User: What about the leucine that ends the target chain, where the starting nanobody gathers side chains from both CDR2 and CDR3? The target is a DUF493 domain-containing protein from Sporocytophaga.

Target: MEDKKFKGLQERLEKLSWPSIYMFKFIVPTEKEKELVDIFEGRITEKKYSQKGNYVSVTSTFAVESGDSVLHYYKEASKIEGVVAL

Starting nanobody: QVQLQESGGGLVQPGGSLRLSCAASGRTFGIAILGWFRQAPGKGREFVASIINRRDIIDYTDSVKGRFTISRDNAKNTMYLQMNNLKPEDTATYYCARRELSPFNPPGGEYDHWGQGTQVTVSS

The predicted pose of the binder on its target:
Amino acid sequence: MEDKKFKGLQERLEKLSWPSIYMFKFIVPTEKEKELVDIFEGRITEKKYSQKGNYVSVTSTFAVESGDSVLHYYKEASKIEGVVAL
Amino acid sequence: QVQLQESGGGLVQPGGSLRLSCAASGRTFGIAILGWFRQAPGKGREFVASIINRRDIIDYTDSVKGRFTISRDNAKNTMYLQMNNLKPEDTATYYCARRELSPFNPPGGEYDHWGQGTQVTVSS
């Protein structure tokens, strides 16, 4: 249904063993950084700003219990205007 | 369809400089990761530098940090690699590459568009 856009990700996640350490990396406009950080409850392991500071790459790496949990984070992050996944 | 064409390679002495260009044509919409790779004869392709277009987040392999600078000119749809203080070990064919990004799928695979390469030779 609305999950068609996540089908490729879903298929890759089904091939992994769970629980597993998963690295999330997203780029957002800097003014959207708080929204992204809040999705991960402050579990941020790395940040990298663009040269002019208009964009930030945020990395969150932690143990995740299932592919469905990973998918949840992608679905929430995808709601942020201007986000791309890495 | 996206086409990439490198230029600016050549022969240069150690310590010299070259600027490579990667001109893109066709459908270049969207957010993409743009990369420079190099391959010496008999070796595998090696990552050199990348920039995310319209976001300008930049990465370099360790051996070129401080010597190489990646940049873009949006008006010309062109990416550049400024290579300073060149060393014989920088000798390789340099390729530019592109992969489109999305909010829904991380890139799980390789870059999907490649140029034909430009030769850089550093020798005394």
């Amino acid at each position: 249904m609305e999950d068609k856009k996540f089908k490729g990700l879903q298929e890759r996640l089904e091939k992994l063993s769970w629980p597993s350490i998963y690295m999330f990396k997203f780029i957002v406009p800097t003014e959207k950084e708080k929204e992204l950080v809040d999705i991960f409850e402050g579990r941020i392991t790395e940040k990298k700003y663009s040269q002019k500071g208009n964009y930030v790459s945020v990395t969150s790496t932690f143990a995740v219990e299932s592919g469905d949990s990973v998918l949840h984070y992608y679905k929430e992050a995808s709601k942020i205007e201007g986000v791309v996944a890495l | 369809q996206v086409q990439l064409q490198e230029s600016g390679g050549g022969l240069v002495q150690p310590g010299g400089s070259l600027r490579l260009s990667c001109a893109a044509s066709g459908r270049t919409f969207g957010i993409a990761i743009l990369g420079w790779f190099r391959q010496a004869p008999g070796k595998g392709r090696e990552f050199v530098a990348s920039i995310i277009n319209r976001r300008d987040i930049i990465d370099y392999t360790d051996s070129v940090k401080g010597r190489f600078t990646i940049s873009r000119d949006n008006a010309k749809n062109t990416m550049y690699l400024q290579m300073n203080n060149l060393k014989p070990e920088d000798t390789a064919t340099y390729y530019c590459a592109r992969r489109e990004l999305s909010p829904f799928n991380p890139p799980g695979g390789e870059y999907d568009h490649w140029g034909q390469g430009t030769q850089v030779t550093v020798s005394s």

Advisor: That is Leu86, numbering sequentially along each chain. The binder's CDR2 lies across the target's strands, while CDR3 reaches the helices and final loop. Every complex here is a computed model, and every outcome a prediction rather than a measurement.

User: What does Asn105→Met do in CDR3?

Advisor: It comes out ahead in the prediction and becomes the parent, the design to beat. Asparagine only grazes the target, whereas methionine rests against helical Gly8 and Leu9. A flexible, nonpolar side chain probably suits that surface better.

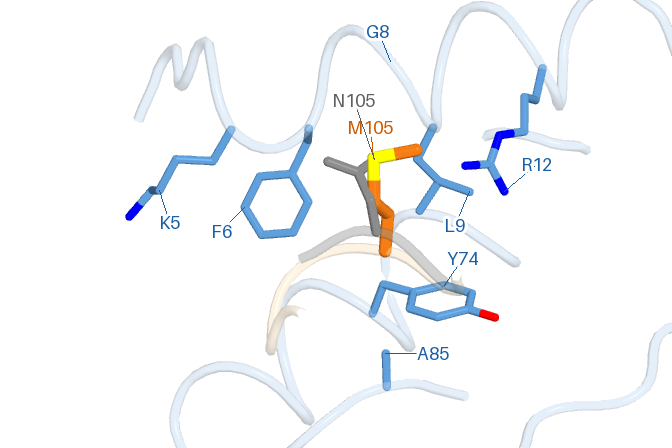
Asn105→Met near the target's Gly8, Leu9 and Arg12, with the old side chain gray, the new one orange and target residues blue. Each close-up shows one of several predicted models, with close polar atoms joined by dashes; the text goes by what most predictions agree on, which may be fewer bonds.

User: And Ile58→Glu + Pro103→Leu?

Advisor: This mutant falls far behind in the prediction. In CDR2, position 58 loses its backbone hydrogen bond to the target's Lys48; in CDR3, position 103 trades target Val83 for Ser78. The binder's Ser102 also loses its backbone bond to Ala85, and Met105 leaves the helix. Proline may brace the loop, but either mutation could be responsible.

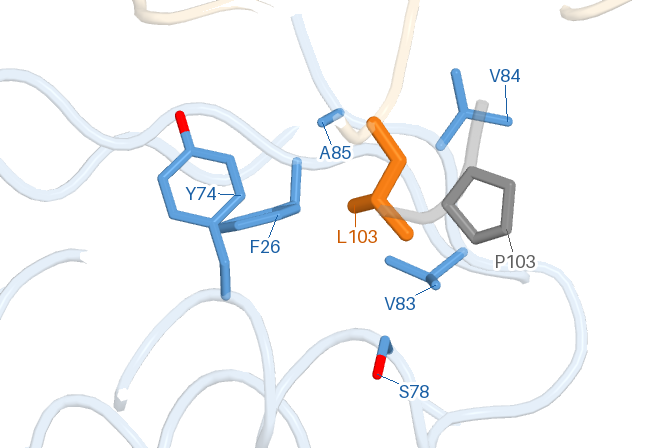
Pro103→Leu near the target's Ser78, Val83 and Ala85.

User: How about Met105→Asn + Pro106→Val?

Advisor: The prediction puts it behind the parent. Asn105 finds no lasting contact. Valine touches the target's Leu9 and Arg12, but gives up proline's contacts with Tyr74 and Leu86 and its backbone bond to Arg12. Undoing the methionine may alone explain the result.

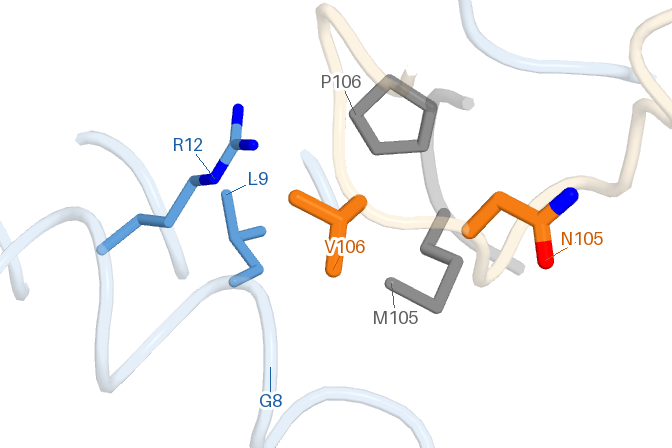
Met105→Asn + Pro106→Val near the target's Gly8, Leu9 and Arg12, with the old binder overlaid on the new pose.

User: What about Ile57→Phe in CDR2?

Advisor: It comes out ahead in the prediction and is carried forward with Met105. The ring keeps isoleucine's contacts with the target's Ile27, Lys48, Ser50, Val56 and Ser57, adding Tyr49 and Tyr55. Broader coverage of the strands apparently outweighs losing both links to Lys48, the binder's Ile58 backbone bond and Asp59 salt bridge.

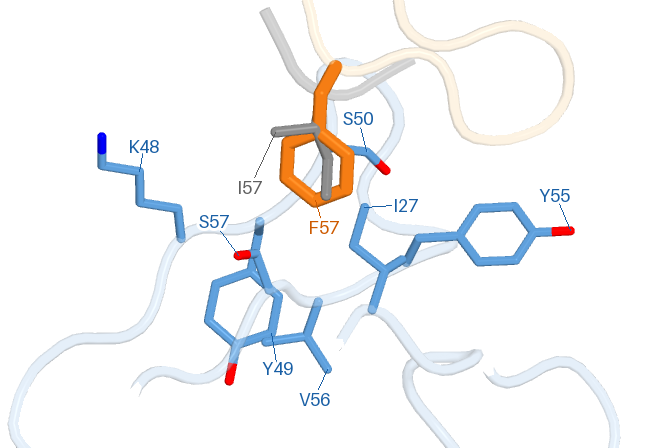
Ile57→Phe among the target's Ile27, Lys48, Tyr49 and Tyr55.

User: Ser102→Leu?

Advisor: Leucine ends up behind in the prediction. Both residues hydrogen-bond to the target's Ala85 backbone to backbone, so the bigger side chain adds no contact. Nearby, the binder's Phe104 loses target Ser78, perhaps because the loop shifts.

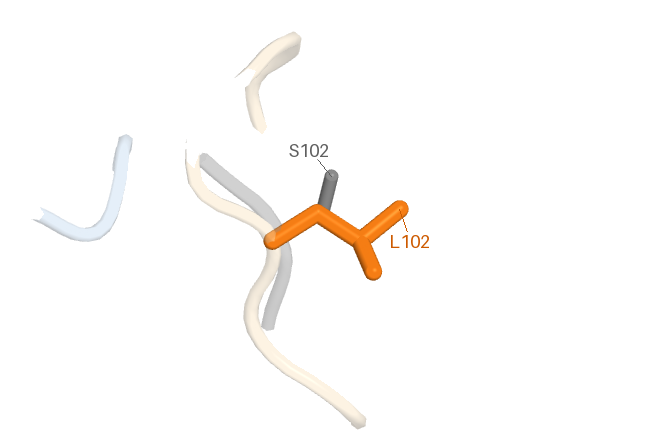
Ser102→Leu, with no target residue near enough to draw.

User: What happens with Phe57→Tyr?

Advisor: In the prediction it lands far behind. Tyrosine hydrogen-bonds to the target's Ser57 and reaches Leu86, but abandons Tyr49, Ser50, Tyr55 and Val56. The binder's Ile52 and Leu101 lose Leu86, and Arg55 loses Ile27. The hydroxyl seems to reposition the ring, at a cost that Asp59's salt bridges to target Lys25 and Lys48 do not repay.

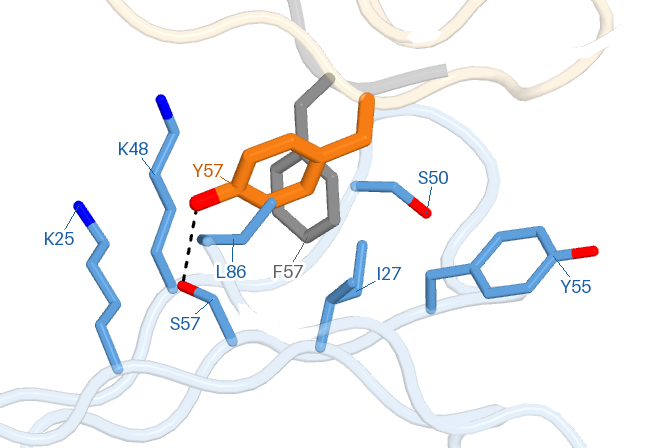
Phe57→Tyr near the target's Ile27, Lys48, Ser57 and Leu86.

User: And Ile31→Leu + Phe57→Leu?

Advisor: The pair comes out behind in the prediction. In CDR1, Leu31 leans on the target's Val84, which isoleucine only brushes in this parent. Leu57, lacking the ring, loses target Tyr55 and Val56. This mutant cannot separate the two effects.

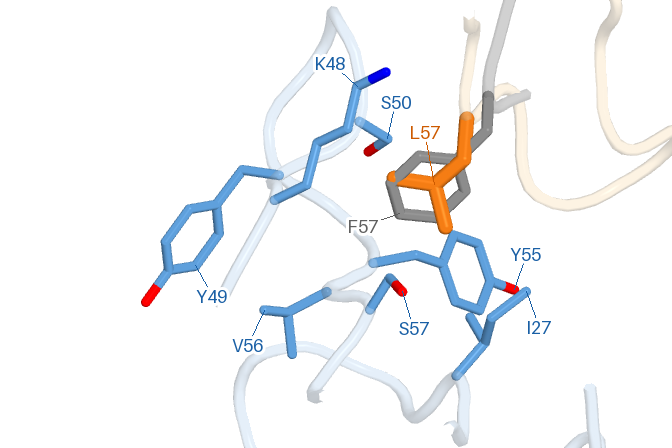
Phe57→Leu near the target's Ile27, Tyr55 and Val56.

User: How does Ile31→Val + Phe104→Asn fare?

Advisor: It too is behind in the prediction. Valine, like isoleucine, hardly reaches the target's Val84. Phe104 lies against helical Lys5, Phe6 and Ser78; asparagine replaces that packing with hydrogen bonds to Lys5 and the backbones of Ser78, Ile80, Gly82 and Val83. The binder's Ser102 also loses Ala85. Polar bonds may be a poor exchange for the ring, though valine could contribute.

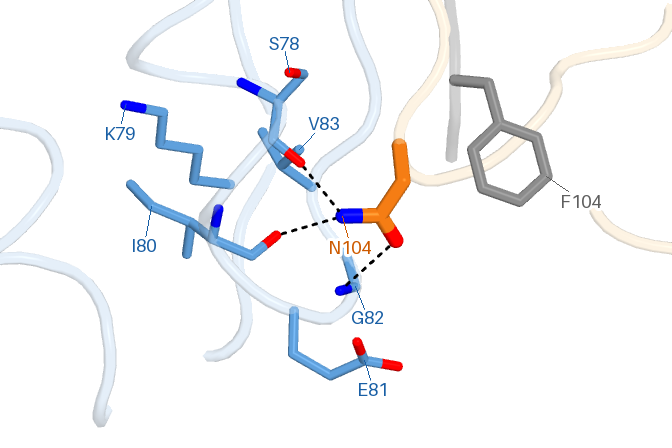
Phe104→Asn near the target's Ser78, Ile80, Gly82 and Val83, with the old binder overlaid on the new pose.

User: Arg54→Glu in CDR2?

Advisor: It comes out about level in the prediction, and the parent stays. Either residue merely skims the target's Tyr55, which probably explains why reversing the charge matters so little.

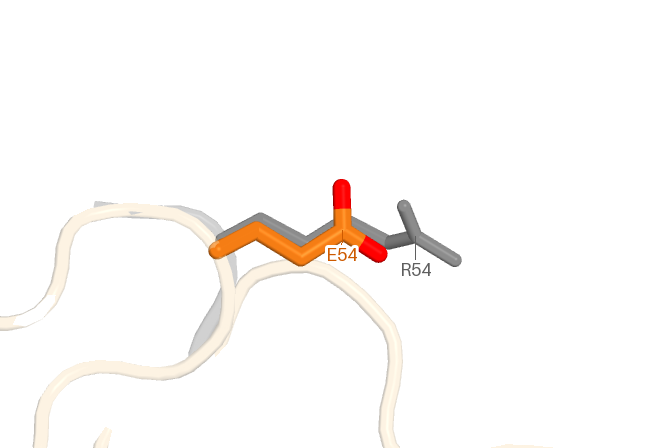
Arg54→Glu, with no target residue close enough to show.

User: What about Ser102→Thr + Gly108→Trp in CDR3?

Advisor: This mutant moves ahead in the prediction, and both mutations join the parent. Threonine keeps the backbone bond to the target's Ala85. Where glycine scarcely meets Arg12, tryptophan covers both it and Leu9. The binder's Glu110 gains a salt bridge to Arg12, while Pro106 loses its bond there. The broad ring plausibly suits leucine and arginine's long side chain, but neither mutation is tested alone.

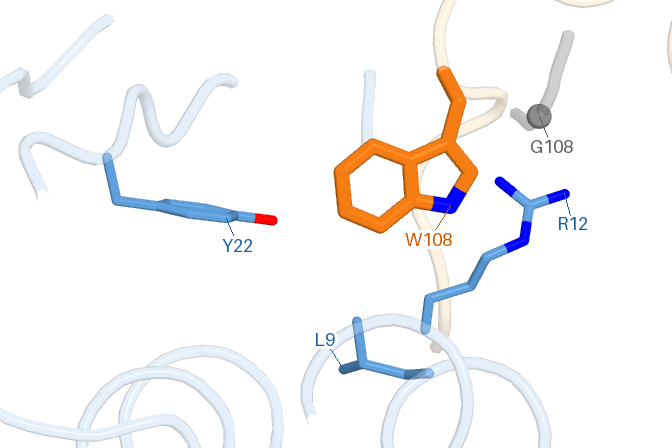
Gly108→Trp near the target's Leu9, Arg12 and Tyr22.

User: And Arg55→Leu + Phe104→Tyr?

Advisor: The prediction has it roughly even, so neither is kept. In CDR2, leucine retains arginine's packing against the target's Ile27 and Tyr55, without the hydrogen bonds to Tyr55 and the Gly82 backbone. Tyr104 makes the same contacts as phenylalanine. Those bonds look dispensable, unless the mutations offset each other.

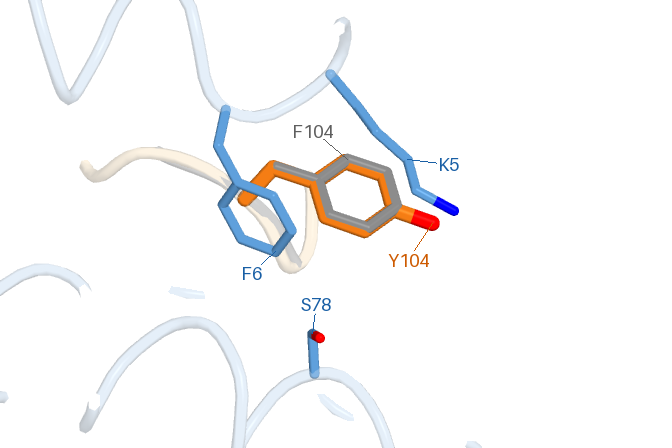
Phe104→Tyr beside the target's Lys5, Phe6 and Ser78.

User: Arg54→Phe + Pro107→Tyr?

Advisor: Together they come out far behind in the prediction. Position 54 remains peripheral, and Tyr107 touches the target's Leu86 as proline does. However, the binder's Pro106 loses Leu86, and Ile31 loses Val84. Removing proline may reshape CDR3, although Phe54 cannot be excluded.

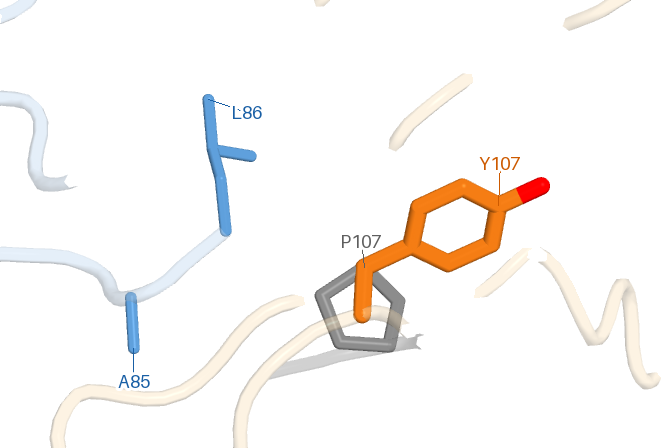
Pro107→Tyr beside the target's Ala85 and Leu86.

User: What does Phe57→Leu do alone?

Advisor: It is about level in the prediction, and phenylalanine stays. Leucine again loses the target's Tyr55 and Val56, but the binder's Ile58 and Asp59 regain their links to Lys48, possibly compensating. That casts suspicion on Leu31 in the earlier pair, though the parents differ.

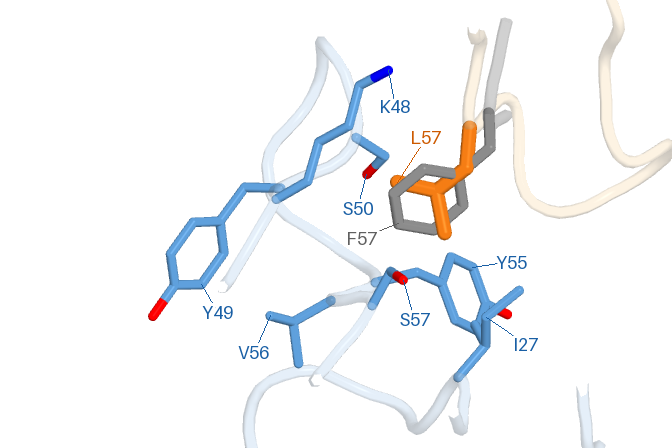
Phe57→Leu among the target's Ile27, Lys48, Tyr49 and Ser50.

User: And Ile31→Tyr?

Advisor: Tyrosine drops far behind in the prediction. In this parent, isoleucine sits against the target's Val84, while tyrosine holds no stable contact. The ring may fit poorly, but that lost contact hardly explains so large a drop.

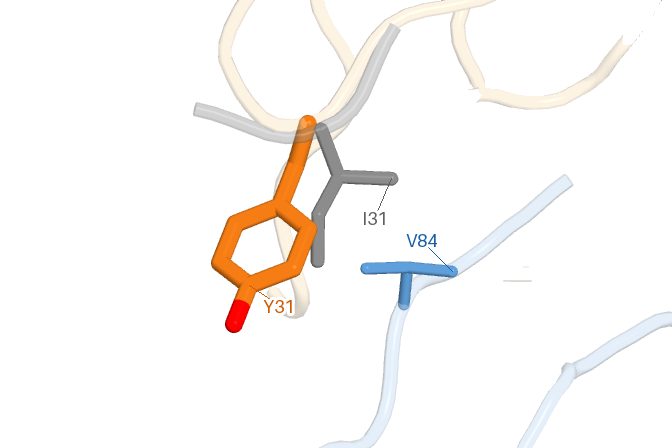
Ile31→Tyr near the target's Val84.

User: How about Phe57→Ser + Pro106→Val?

Advisor: It comes out far behind in the prediction, with no reliable placement on the target, so its contacts are unknown. The mutations remove the ring covering the strands and the proline against the target's Tyr74 and Leu86, plausibly loosening both loops.

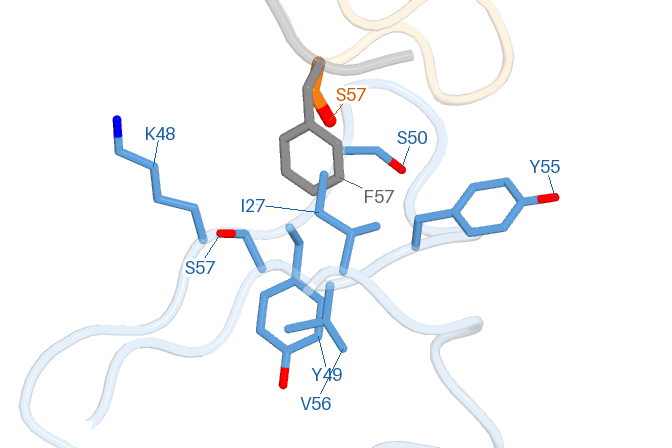
Phe57→Ser near the target's Ile27, Lys48 and Tyr55, with the mutant overlaid on the parent's pose.

User: Arg55→Asn?

Advisor: The prediction leaves it far behind. Asparagine still touches the target's Tyr55 but loses Ile27 and both hydrogen bonds. Since the Leu55 mutant also lacks those bonds yet stays level, nonpolar reach to Ile27 is probably what matters.

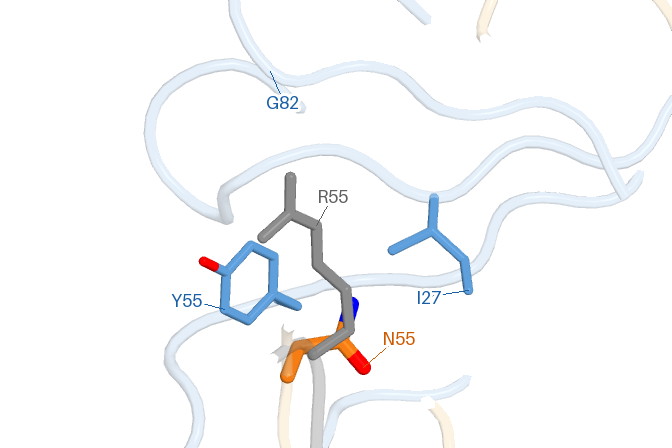
Arg55→Asn near the target's Ile27, Tyr55 and Gly82.

User: And Asp56→Ser + Pro107→Trp?

Advisor: This pair comes out far behind in the prediction. In CDR2, aspartate makes only glancing contact, while serine bonds backbone to backbone with the target's Gln51. Trp107 touches Leu86, but the binder's Pro106 loses it, as with Tyr107. The repetition points toward proline's role in shaping the loop, without isolating it.

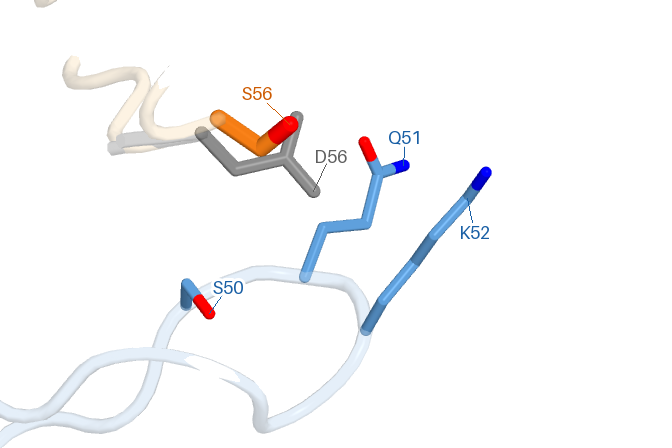
Asp56→Ser near the target's Ser50, Gln51 and Lys52.

User: Which design is best overall?

Advisor: The one carrying Ile57→Phe + Ser102→Thr + Asn105→Met + Gly108→Trp. It comes out far ahead of the start in the prediction, with a confidently modelled interface.

Final nanobody: QVQLQESGGGLVQPGGSLRLSCAASGRTFGIAILGWFRQAPGKGREFVASIINRRDFIDYTDSVKGRFTISRDNAKNTMYLQMNNLKPEDTATYYCARRELTPFMPPWGEYDHWGQGTQVTVSS

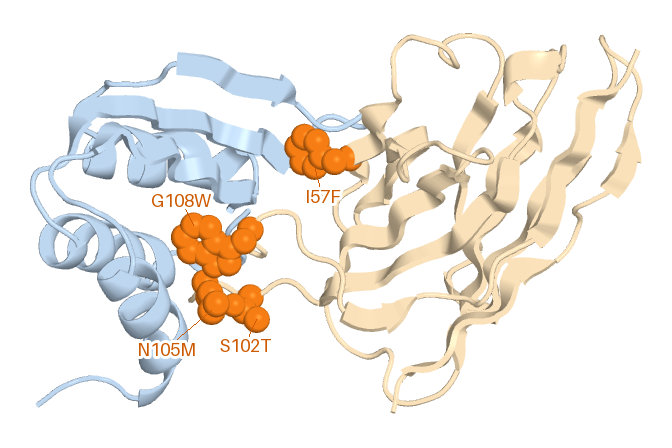
The final complex, with the target pale blue, the binder pale orange and the mutated side chains as orange spheres.

User: So what does this target want from a binder?

Advisor: The predictions favor nonpolar coverage of its strands, helices and final loop. On the strands around target Ile27 and Tyr55, they favor phenylalanine or leucine at binder position 57, and arginine or probably leucine at 55. On the helices, they favor an aromatic ring at 104 against target Phe6, methionine at 105 against Gly8 and Leu9, and probably tryptophan at 108 over Leu9 and Arg12, with the binder's Glu110 nearby.

Along the final loop, they favor isoleucine at 31 beside target Val84, serine or threonine at 102 with its backbone bonded to Ala85, and the binder's Ile52 and Leu101 against Leu86. Prolines 103, 106 and 107 appear worth keeping, although each is replaced only alongside another mutation.

They disfavor tyrosine at binder positions 31 and 57, asparagine at 55 and leucine at 102. In these models, extra hydrogen bonds and salt bridges generally fail to make up for lost packing.